Target, ribosomal protein S8 from Blastocystis: MLTLVSIINTINNAILAKKSKVIIFKFNNFSLNVLKILQELNVIESFIINSSFTSCKIYLYTTNFFFSKIVCITKPSKFIYYSKNDLIKLRSLDLFNDYILSIDNYKNKAIVTIDEAIRLNKGGLLLLKIIRNV

Starting minibinder: HITLKELKEQLIELKERLERVQEYSKKKNKIFLLIRRVNRLIKLIDDSDESDEDVKELVQNNIKAIREIIKELQ

Co-folded model of the target and the binder:
């Protein structure tokens, strides 16, 4: 959780500063799976891990077309579980924003969007809110 | 009582309207996100059972909201 929060703060600050890229040096499989979803949602353009796995370069959009702000919902001291019904209510109220969750998928935890969680008929831990400038 | 098929037909119609507005509107990012929302709702319908009234309500609420936004963009 602390690693994810640090990465999210770095991305948010870089977006605000209109940087085209940032480099992070502390990450794990959990945070990389979150970056994959952020790329799918057009919050970041792409990311590349160096061959020695010591750094990750994150490329950002240079235009305001995909401008986004990321809000960390989960903190180390606060975990909020949302049922499928809770997710449906949340999605009904929020047409443009996106949400990222951790769900239990058999023996593994998976990182998914709220739309995917609803489609899979799963509740989970709400991690992030993605706010769009529309 | 509305069916998932009828809801999907409404979503396809909304997608076509959004694609037409996208060609001339200055609000291109909003329209992009709305088209994404419609595509995700279609996928949700394709994977849902006709008995899932919560999915139907979600789709209906989103269709209503999208129609209102299209009126503002036209």
């Amino acid at each position: 959780m602390l690693t994810l929060v640090s990465i999210i703060n770095t991305i948010n600050n870089a977006i605000l500063a209109k940087k085209s890229k940032v480099i992070i040096f502390k990450f794990n499989n959990f945070s990389l799976n979150v970056l994959k979803i952020l790329q799918e949602l057009n919050v970041i353009e792409s990311f590349i891990i160096n061959s020695s796995f010591t750094s990750c370069k994150i490329y950002l959009y240079t235009t305001n077309f995909f401008f986004s702000k990321i809000v960390c919902i989960t903190k180390p001291s606060k975990f909020i579980y949302y049922s499928k019904n809770d997710l449906i209510k949340l999605r009904s109220l929020d047409l443009f924003n996106d949400y990222i969750l951790s769900i239990d998928n058999y023996k593994n935890k998976a990182i998914v969007t709220i739309d995917e969680a609803i489609r899979l008929n799963k509740g989970g831990l709400l991690l992030l809110k993605i706010i769009r400038n529309v | 009582h509305i069916t998932l098929k009828e809801l999907k037909e409404q979503l396809i119609e909304l997608k076509e309207r959004l694609e037409r507005v996208q060609e001339y509107s200055k609000k291109k990012n909003k329209i992009f996100l709305l088209i994404r929302r419609v595509n995700r709702l279609i996928k949700l319908i394709d994977d849902s059972d006709e008995s899932d009234e919560d999915v139907k309500e979600l789709v209906q609420n989103n269709i209503k909201a999208i129609r209102e936004i299209i009126k503002e963009l036209q």

All structures and binding effects here were model predictions, and experiments might show otherwise.

## Variant 1

The starting design received p.Phe32Tyr + p.Arg37Met + p.Asp47Gly + p.Ile69Tyr. Phe32 had rested against target Phe65 and Phe66, and Ile69 against target Phe96. Salt bridges had linked Arg37 to target Asp98 and Asp115, and Asp47 to target Arg119.

With these changes, predicted affinity fell sharply, and they were dropped. The binder could not be placed reliably on the target, so no contacts were available to explain the loss.

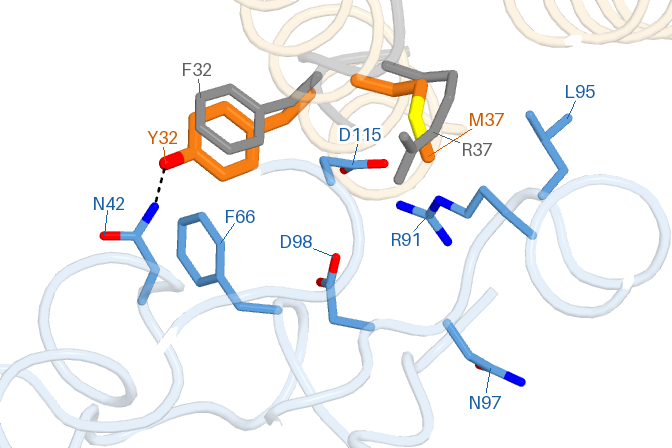
p.Arg37Met and p.Phe32Tyr, with old side chains gray, new ones orange, and target residues including Phe66, Arg91 and Asp115 blue. The close-ups each come from a single predicted structure, whose polar contacts are dashed; the text counts only contacts that most of the models share.

## Variant 2

The change p.Phe32Met replaced the ring on binder helix 2 that lay against target Phe65 and Phe66. This variant was predicted to bind less strongly and was discarded. Methionine touched only Phe66, although that difference alone did not establish the cause.

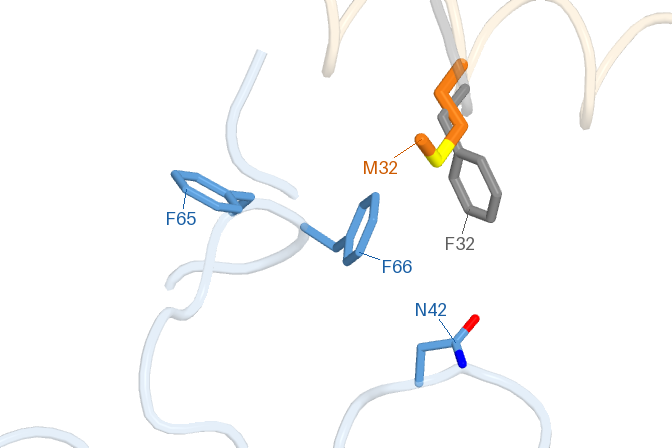
p.Phe32Met beside target Asn42, Phe65 and Phe66.

## Variant 3

The binder was altered by p.Arg40Gln in helix 2. The arginine had formed salt bridges with target Asp98 and Asp115, while lying close to target Arg91. The modelled grip was greatly tightened, and this became the working design.

Gln40 hydrogen-bonded to Arg91. Replacing repulsion between positive charges with a neutral hydrogen-bond partner probably outweighed the lost salt bridges. Binder Arg36 also picked up target Asp98.

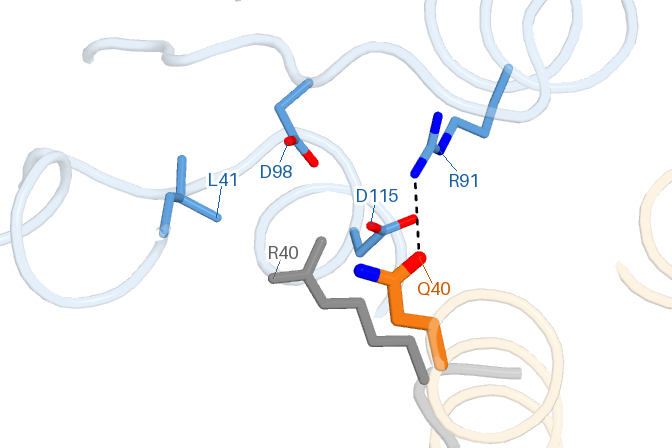
p.Arg40Gln among target Arg91, Asp98 and Asp115.

## Variant 4

In helix 2, p.Arg36Met removed an arginine that paired with target Asp98 and hydrogen-bonded to the backbone of target Phe96, near the target's Arg91 and Arg132. The computed verdict against S8: strongly unfavorable.

Methionine leaned on target Leu41 but could make neither polar interaction, suggesting that this site needed a hydrogen-bonding side chain. The change was not kept.

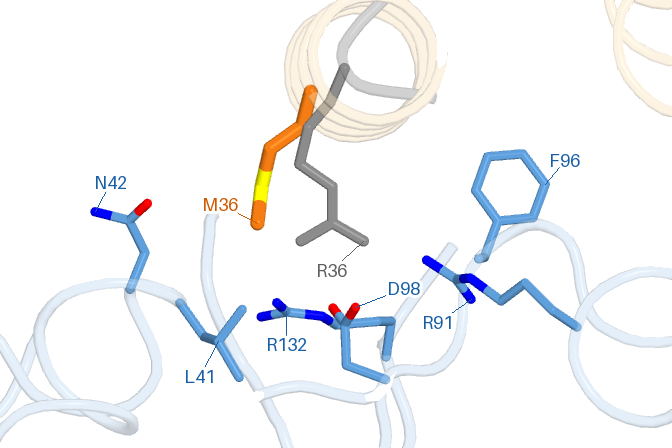
p.Arg36Met with target Leu41, Phe96, Asp98 and Arg132.

## Variant 5

Next came p.Phe32Pro + p.Leu58Trp + p.Asn62Thr + p.Ile66Met. Phe32 had touched target Phe65 and Phe66. On binder helix 3, Leu58 had met target Arg91 and Ser92, while Asn62 and Ile66 met target Leu95. The combination severely compromised predicted affinity and was rejected.

Pro32 made no lasting contact, Trp58 additionally reached target Ile88 and Ile118, Thr62 only grazed Leu95, and Met66 stayed against it. Binder Arg37 lost its salt bridge to target Asp115. Proline may have distorted helix 2, but its effect was not isolated.

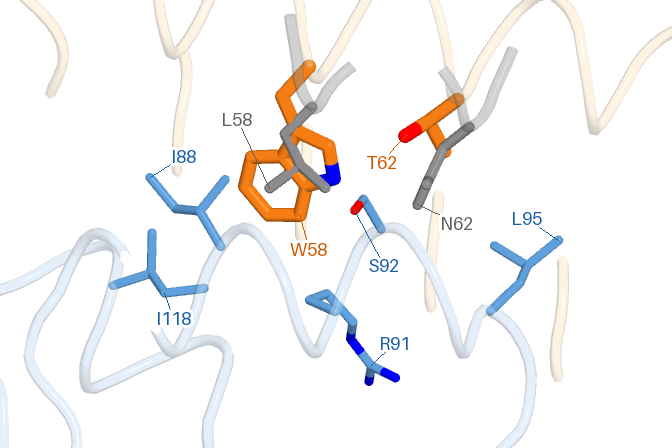
p.Leu58Trp and p.Asn62Thr near target Ile88, Arg91, Ser92, Leu95 and Ile118.

## Variant 6

The change p.Glu57Gln neutralized a helix 3 residue with no persistent target contact. With it swapped in, the binder was predicted to bind much like the working design, which was retained. Glutamine also stayed clear of the target, so the charge probably mattered little.

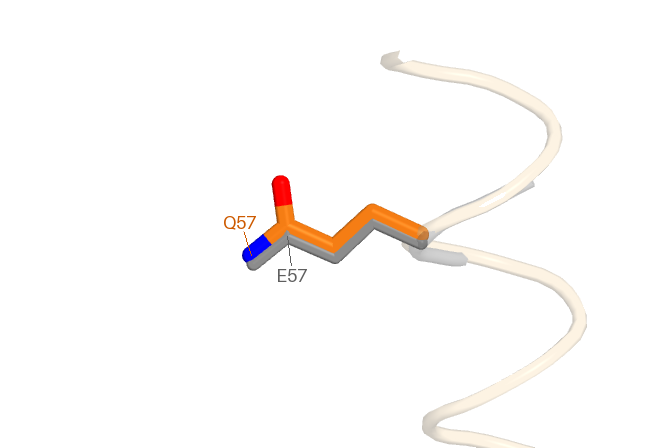
p.Glu57Gln, with no target residue near enough to draw.

## Variant 7

With p.Phe32Leu, a smaller aliphatic group replaced the binder ring touching target Phe65 and Phe66. Predicted affinity stayed about where it was, and Phe32 was kept.

Leucine had no stable target partner, so the ring's contacts appeared dispensable here. New packing of binder Lys30 on target Phe96 and binder Leu33 on target Val134 may have compensated.

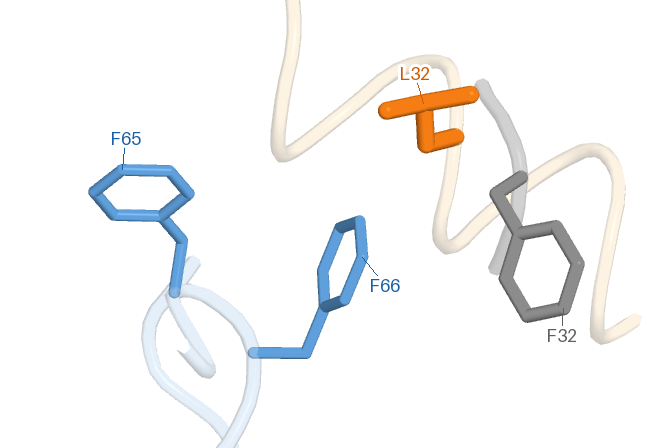
p.Phe32Leu opposite target Phe65 and Phe66.

## Variant 8

In helix 3, p.Asp54Gly removed a side chain that lay against target Ile88. The variant was expected to bind about as strongly and was not adopted. Glycine hardly reached Ile88, suggesting that this contact had contributed little.

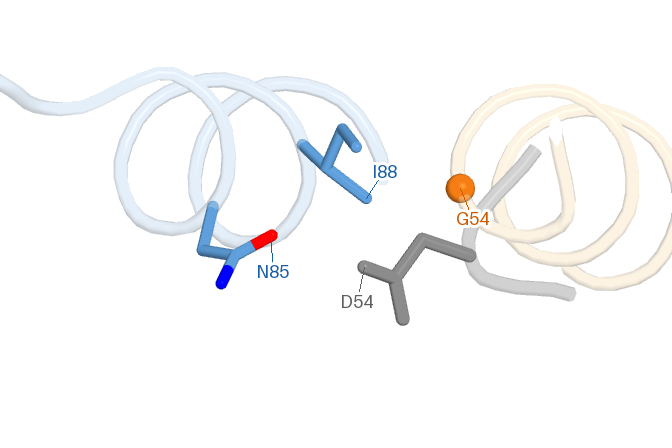
p.Asp54Gly near target Asn85 and Ile88.

## Variant 9

The binder was altered by p.Lys30Gln, at a helix 2 position touching target Val134. Its modelled grip remained much as it was, and the working design stood. Glutamine preserved the contact, which apparently did not require a positive charge.

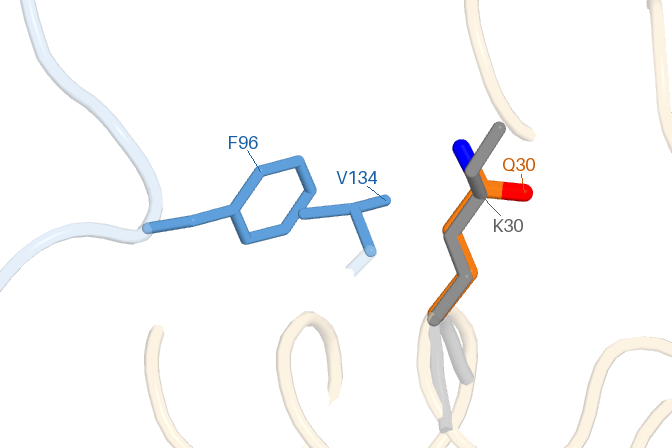
p.Lys30Gln beside target Phe96 and Val134.

## Variant 10

The change p.Arg37Leu replaced a helix 2 arginine that lay along target Arg91 and Leu95 and paired with target Asp115. The prediction for this pairing: highly unfavorable. Arg37 stayed.

Leucine held only Leu95, and binder Gln40 lost its hydrogen bond to target Arg91. Arginine's reach and salt bridge were probably worth more than relief from the nearby positive charge.

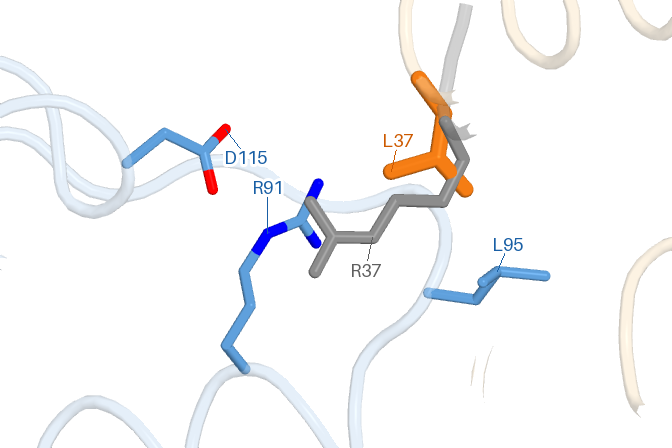
p.Arg37Leu with target Arg91, Leu95 and Asp115.

## Variant 11

This variant combined p.Gln10Arg + p.Glu19Lys + p.Gln40Phe + p.Asp47Lys. Gln10 and Glu19, on binder helix 1, had no regular target partners. Gln40 had hydrogen-bonded to target Arg91, and Asp47 had paired with target Arg119. Together the changes badly compromised computed affinity and were set aside.

The helix 1 positions remained disengaged, Phe40 pressed against target Asp115 and Ile118, and Lys47 lay against the like-charged Arg119. Trading a hydrogen bond for a nonpolar ring among charges was a plausible cost, though no single change could be blamed.

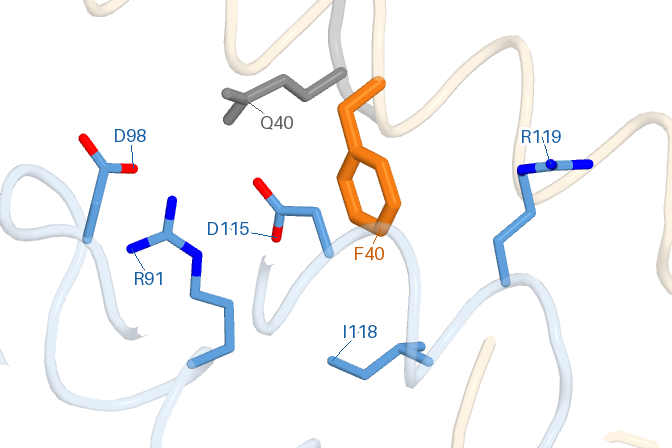
p.Gln40Phe among target Arg91, Asp98, Asp115 and Ile118.

## Variant 12

Here p.Asp47Lys was tested alone, replacing the helix 2 aspartate that formed a salt bridge with target Arg119. With lysine swapped in, the protein ended up a stronger predicted binder and became the working design.

Lys47 still lay against Arg119, without the salt bridge. Elsewhere, binder Lys30 gained target Phe96 and binder Leu33 gained target Val134, but both contacts had appeared in variant 7 without benefit. The contacts thus did not clearly explain the gain.

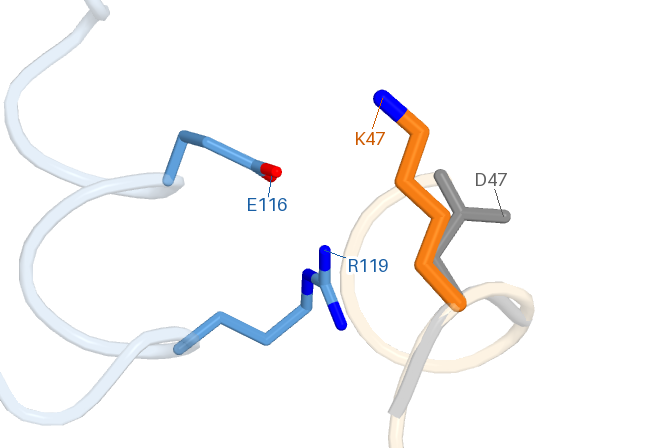
p.Asp47Lys near target Glu116 and Arg119, with the old binder superimposed on the new pose.

## Variant 13

The change p.Phe32Met was repeated in this background, where the ring touched only target Phe66. With it, predicted affinity stayed roughly level, and Phe32 was retained.

Methionine reached both target Phe65 and Phe66, while binder Asn29 lost its hydrogen bond to the backbone of target Asn133. The contrast with variant 2 suggested that the effect depended on the surrounding sequence.

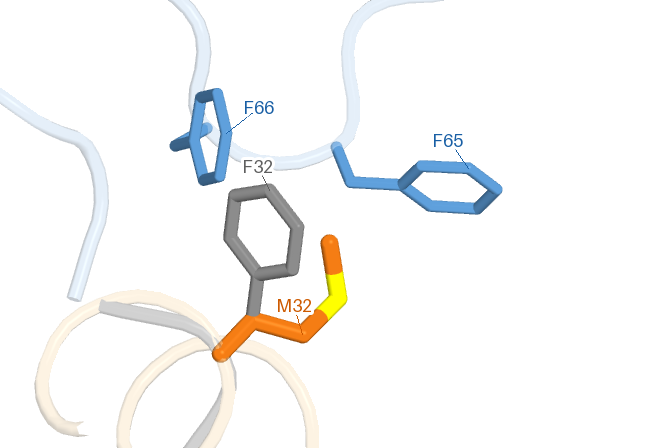
p.Phe32Met alongside target Phe65 and Phe66.

## Variant 14

The working design received p.Arg36Tyr + p.Asp52Asn + p.Asp54Gly + p.Glu68Lys. Arg36 had bonded to the target's Leu41 backbone and Asp98, close to target Arg132. Loop residue Asp52 had grazed target Arg119, Asp54 had paired with target Lys84 and touched target Ile88, and Glu68 had no lasting contact. The variant was predicted to bind more strongly, and all four changes were carried forward.

Tyr36 kept the Leu41 bond and both packed against and hydrogen-bonded to target Asn42. Asn52 bonded to the Arg119 backbone, Gly54 gave up the salt bridge, and Lys68 remained disengaged. The new hydrogen bonds and reduced repulsion near Arg132 may have helped, but their contributions were not separated.

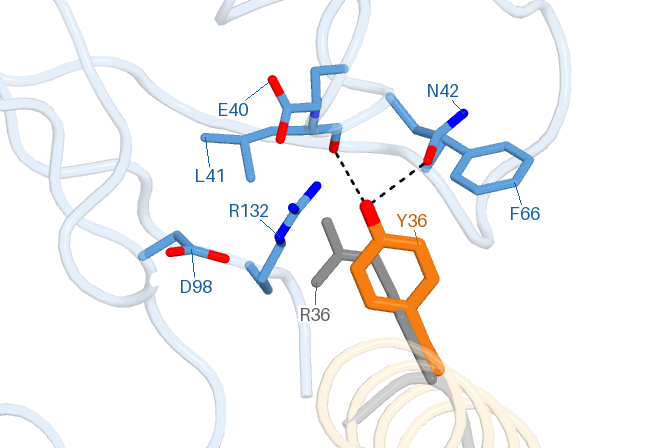
p.Arg36Tyr among target Leu41, Asn42, Asp98 and Arg132.

## Variant 15

The binder was again altered by p.Arg37Leu, where arginine still touched target Arg91 and Leu95 and paired with target Asp115. The modelled grip was greatly loosened, and the change was rejected.

Leucine kept only Leu95. Binder Gln40 lost its hydrogen bonds to target Arg91 and Asp98, and binder Tyr36 its bond to target Asn42. As in variant 10, Arg37 seemed to support the neighboring polar network.

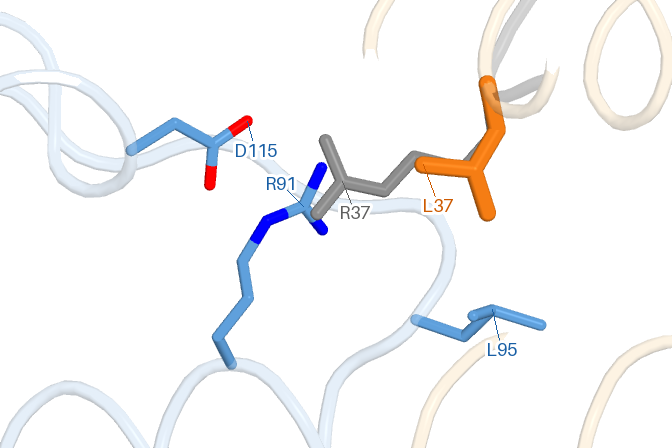
p.Arg37Leu facing target Arg91, Leu95 and Asp115.

## Variant 16

The change p.Glu57Gln was retested, with the binder's glutamate now resting on target Ile88. The computed effect on binding: essentially none, so Glu57 stayed. Glutamine only brushed Ile88, suggesting that this contact was peripheral.

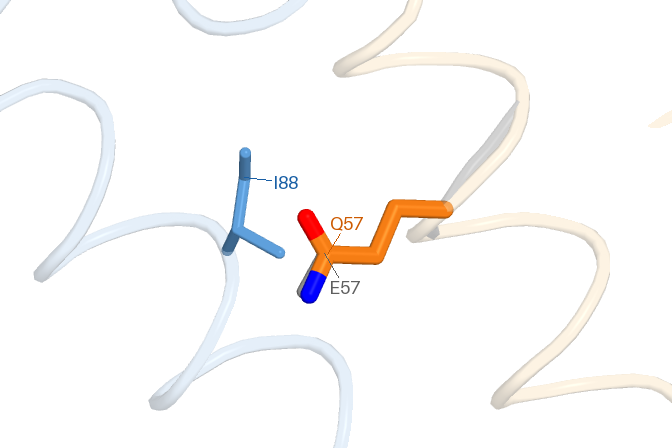
p.Glu57Gln beside target Ile88.

## Final design

Variant 14 was the best overall, with far better predicted binding than the start. It carried p.Arg36Tyr + p.Arg40Gln + p.Asp47Lys + p.Asp52Asn + p.Asp54Gly + p.Glu68Lys.

Final sequence: HITLKELKEQLIELKERLERVQEYSKKKNKIFLLIYRVNQLIKLIDKSDESNEGVKELVQNNIKAIRKIIKELQ

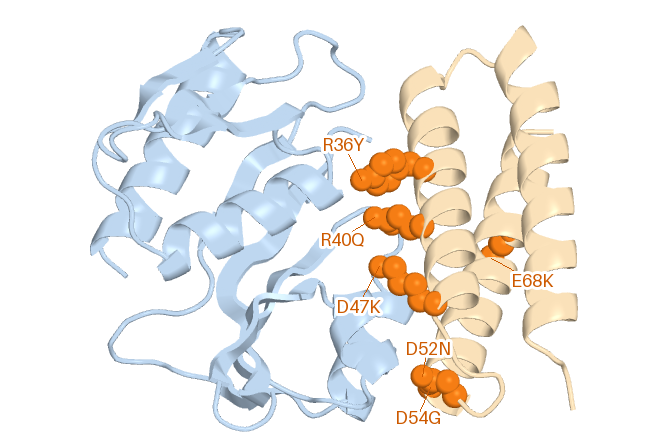
The final complex, with the target pale blue, the binder pale orange, and side chains that differ from the start as orange spheres.

## What the predictions favored

Binder helix 2 carried most of the interface. Against the target's mixed charges at Arg91, Asp98 and Asp115, the predictions favored a long, positive arginine at binder position 37 and a neutral, hydrogen-bonding glutamine at 40. Position 36 appeared to need a hydrogen-bond donor, such as tyrosine reaching target Leu41 and Asn42. At 47, lysine was preferred to aspartate despite the lost salt bridge.

Nonpolar binder residues Leu33, Leu34, Ile66 and Ile69 covered target Leu95 and Phe96, though none was tested alone. Binder positions 30, 54 and 57 tolerated the changes tried, as did 32 for leucine or methionine in later backgrounds. The predictions argued against leucine at 37, methionine at 36 and arginine at 40, and, from combined changes only, against phenylalanine at 40 and proline within helix 2.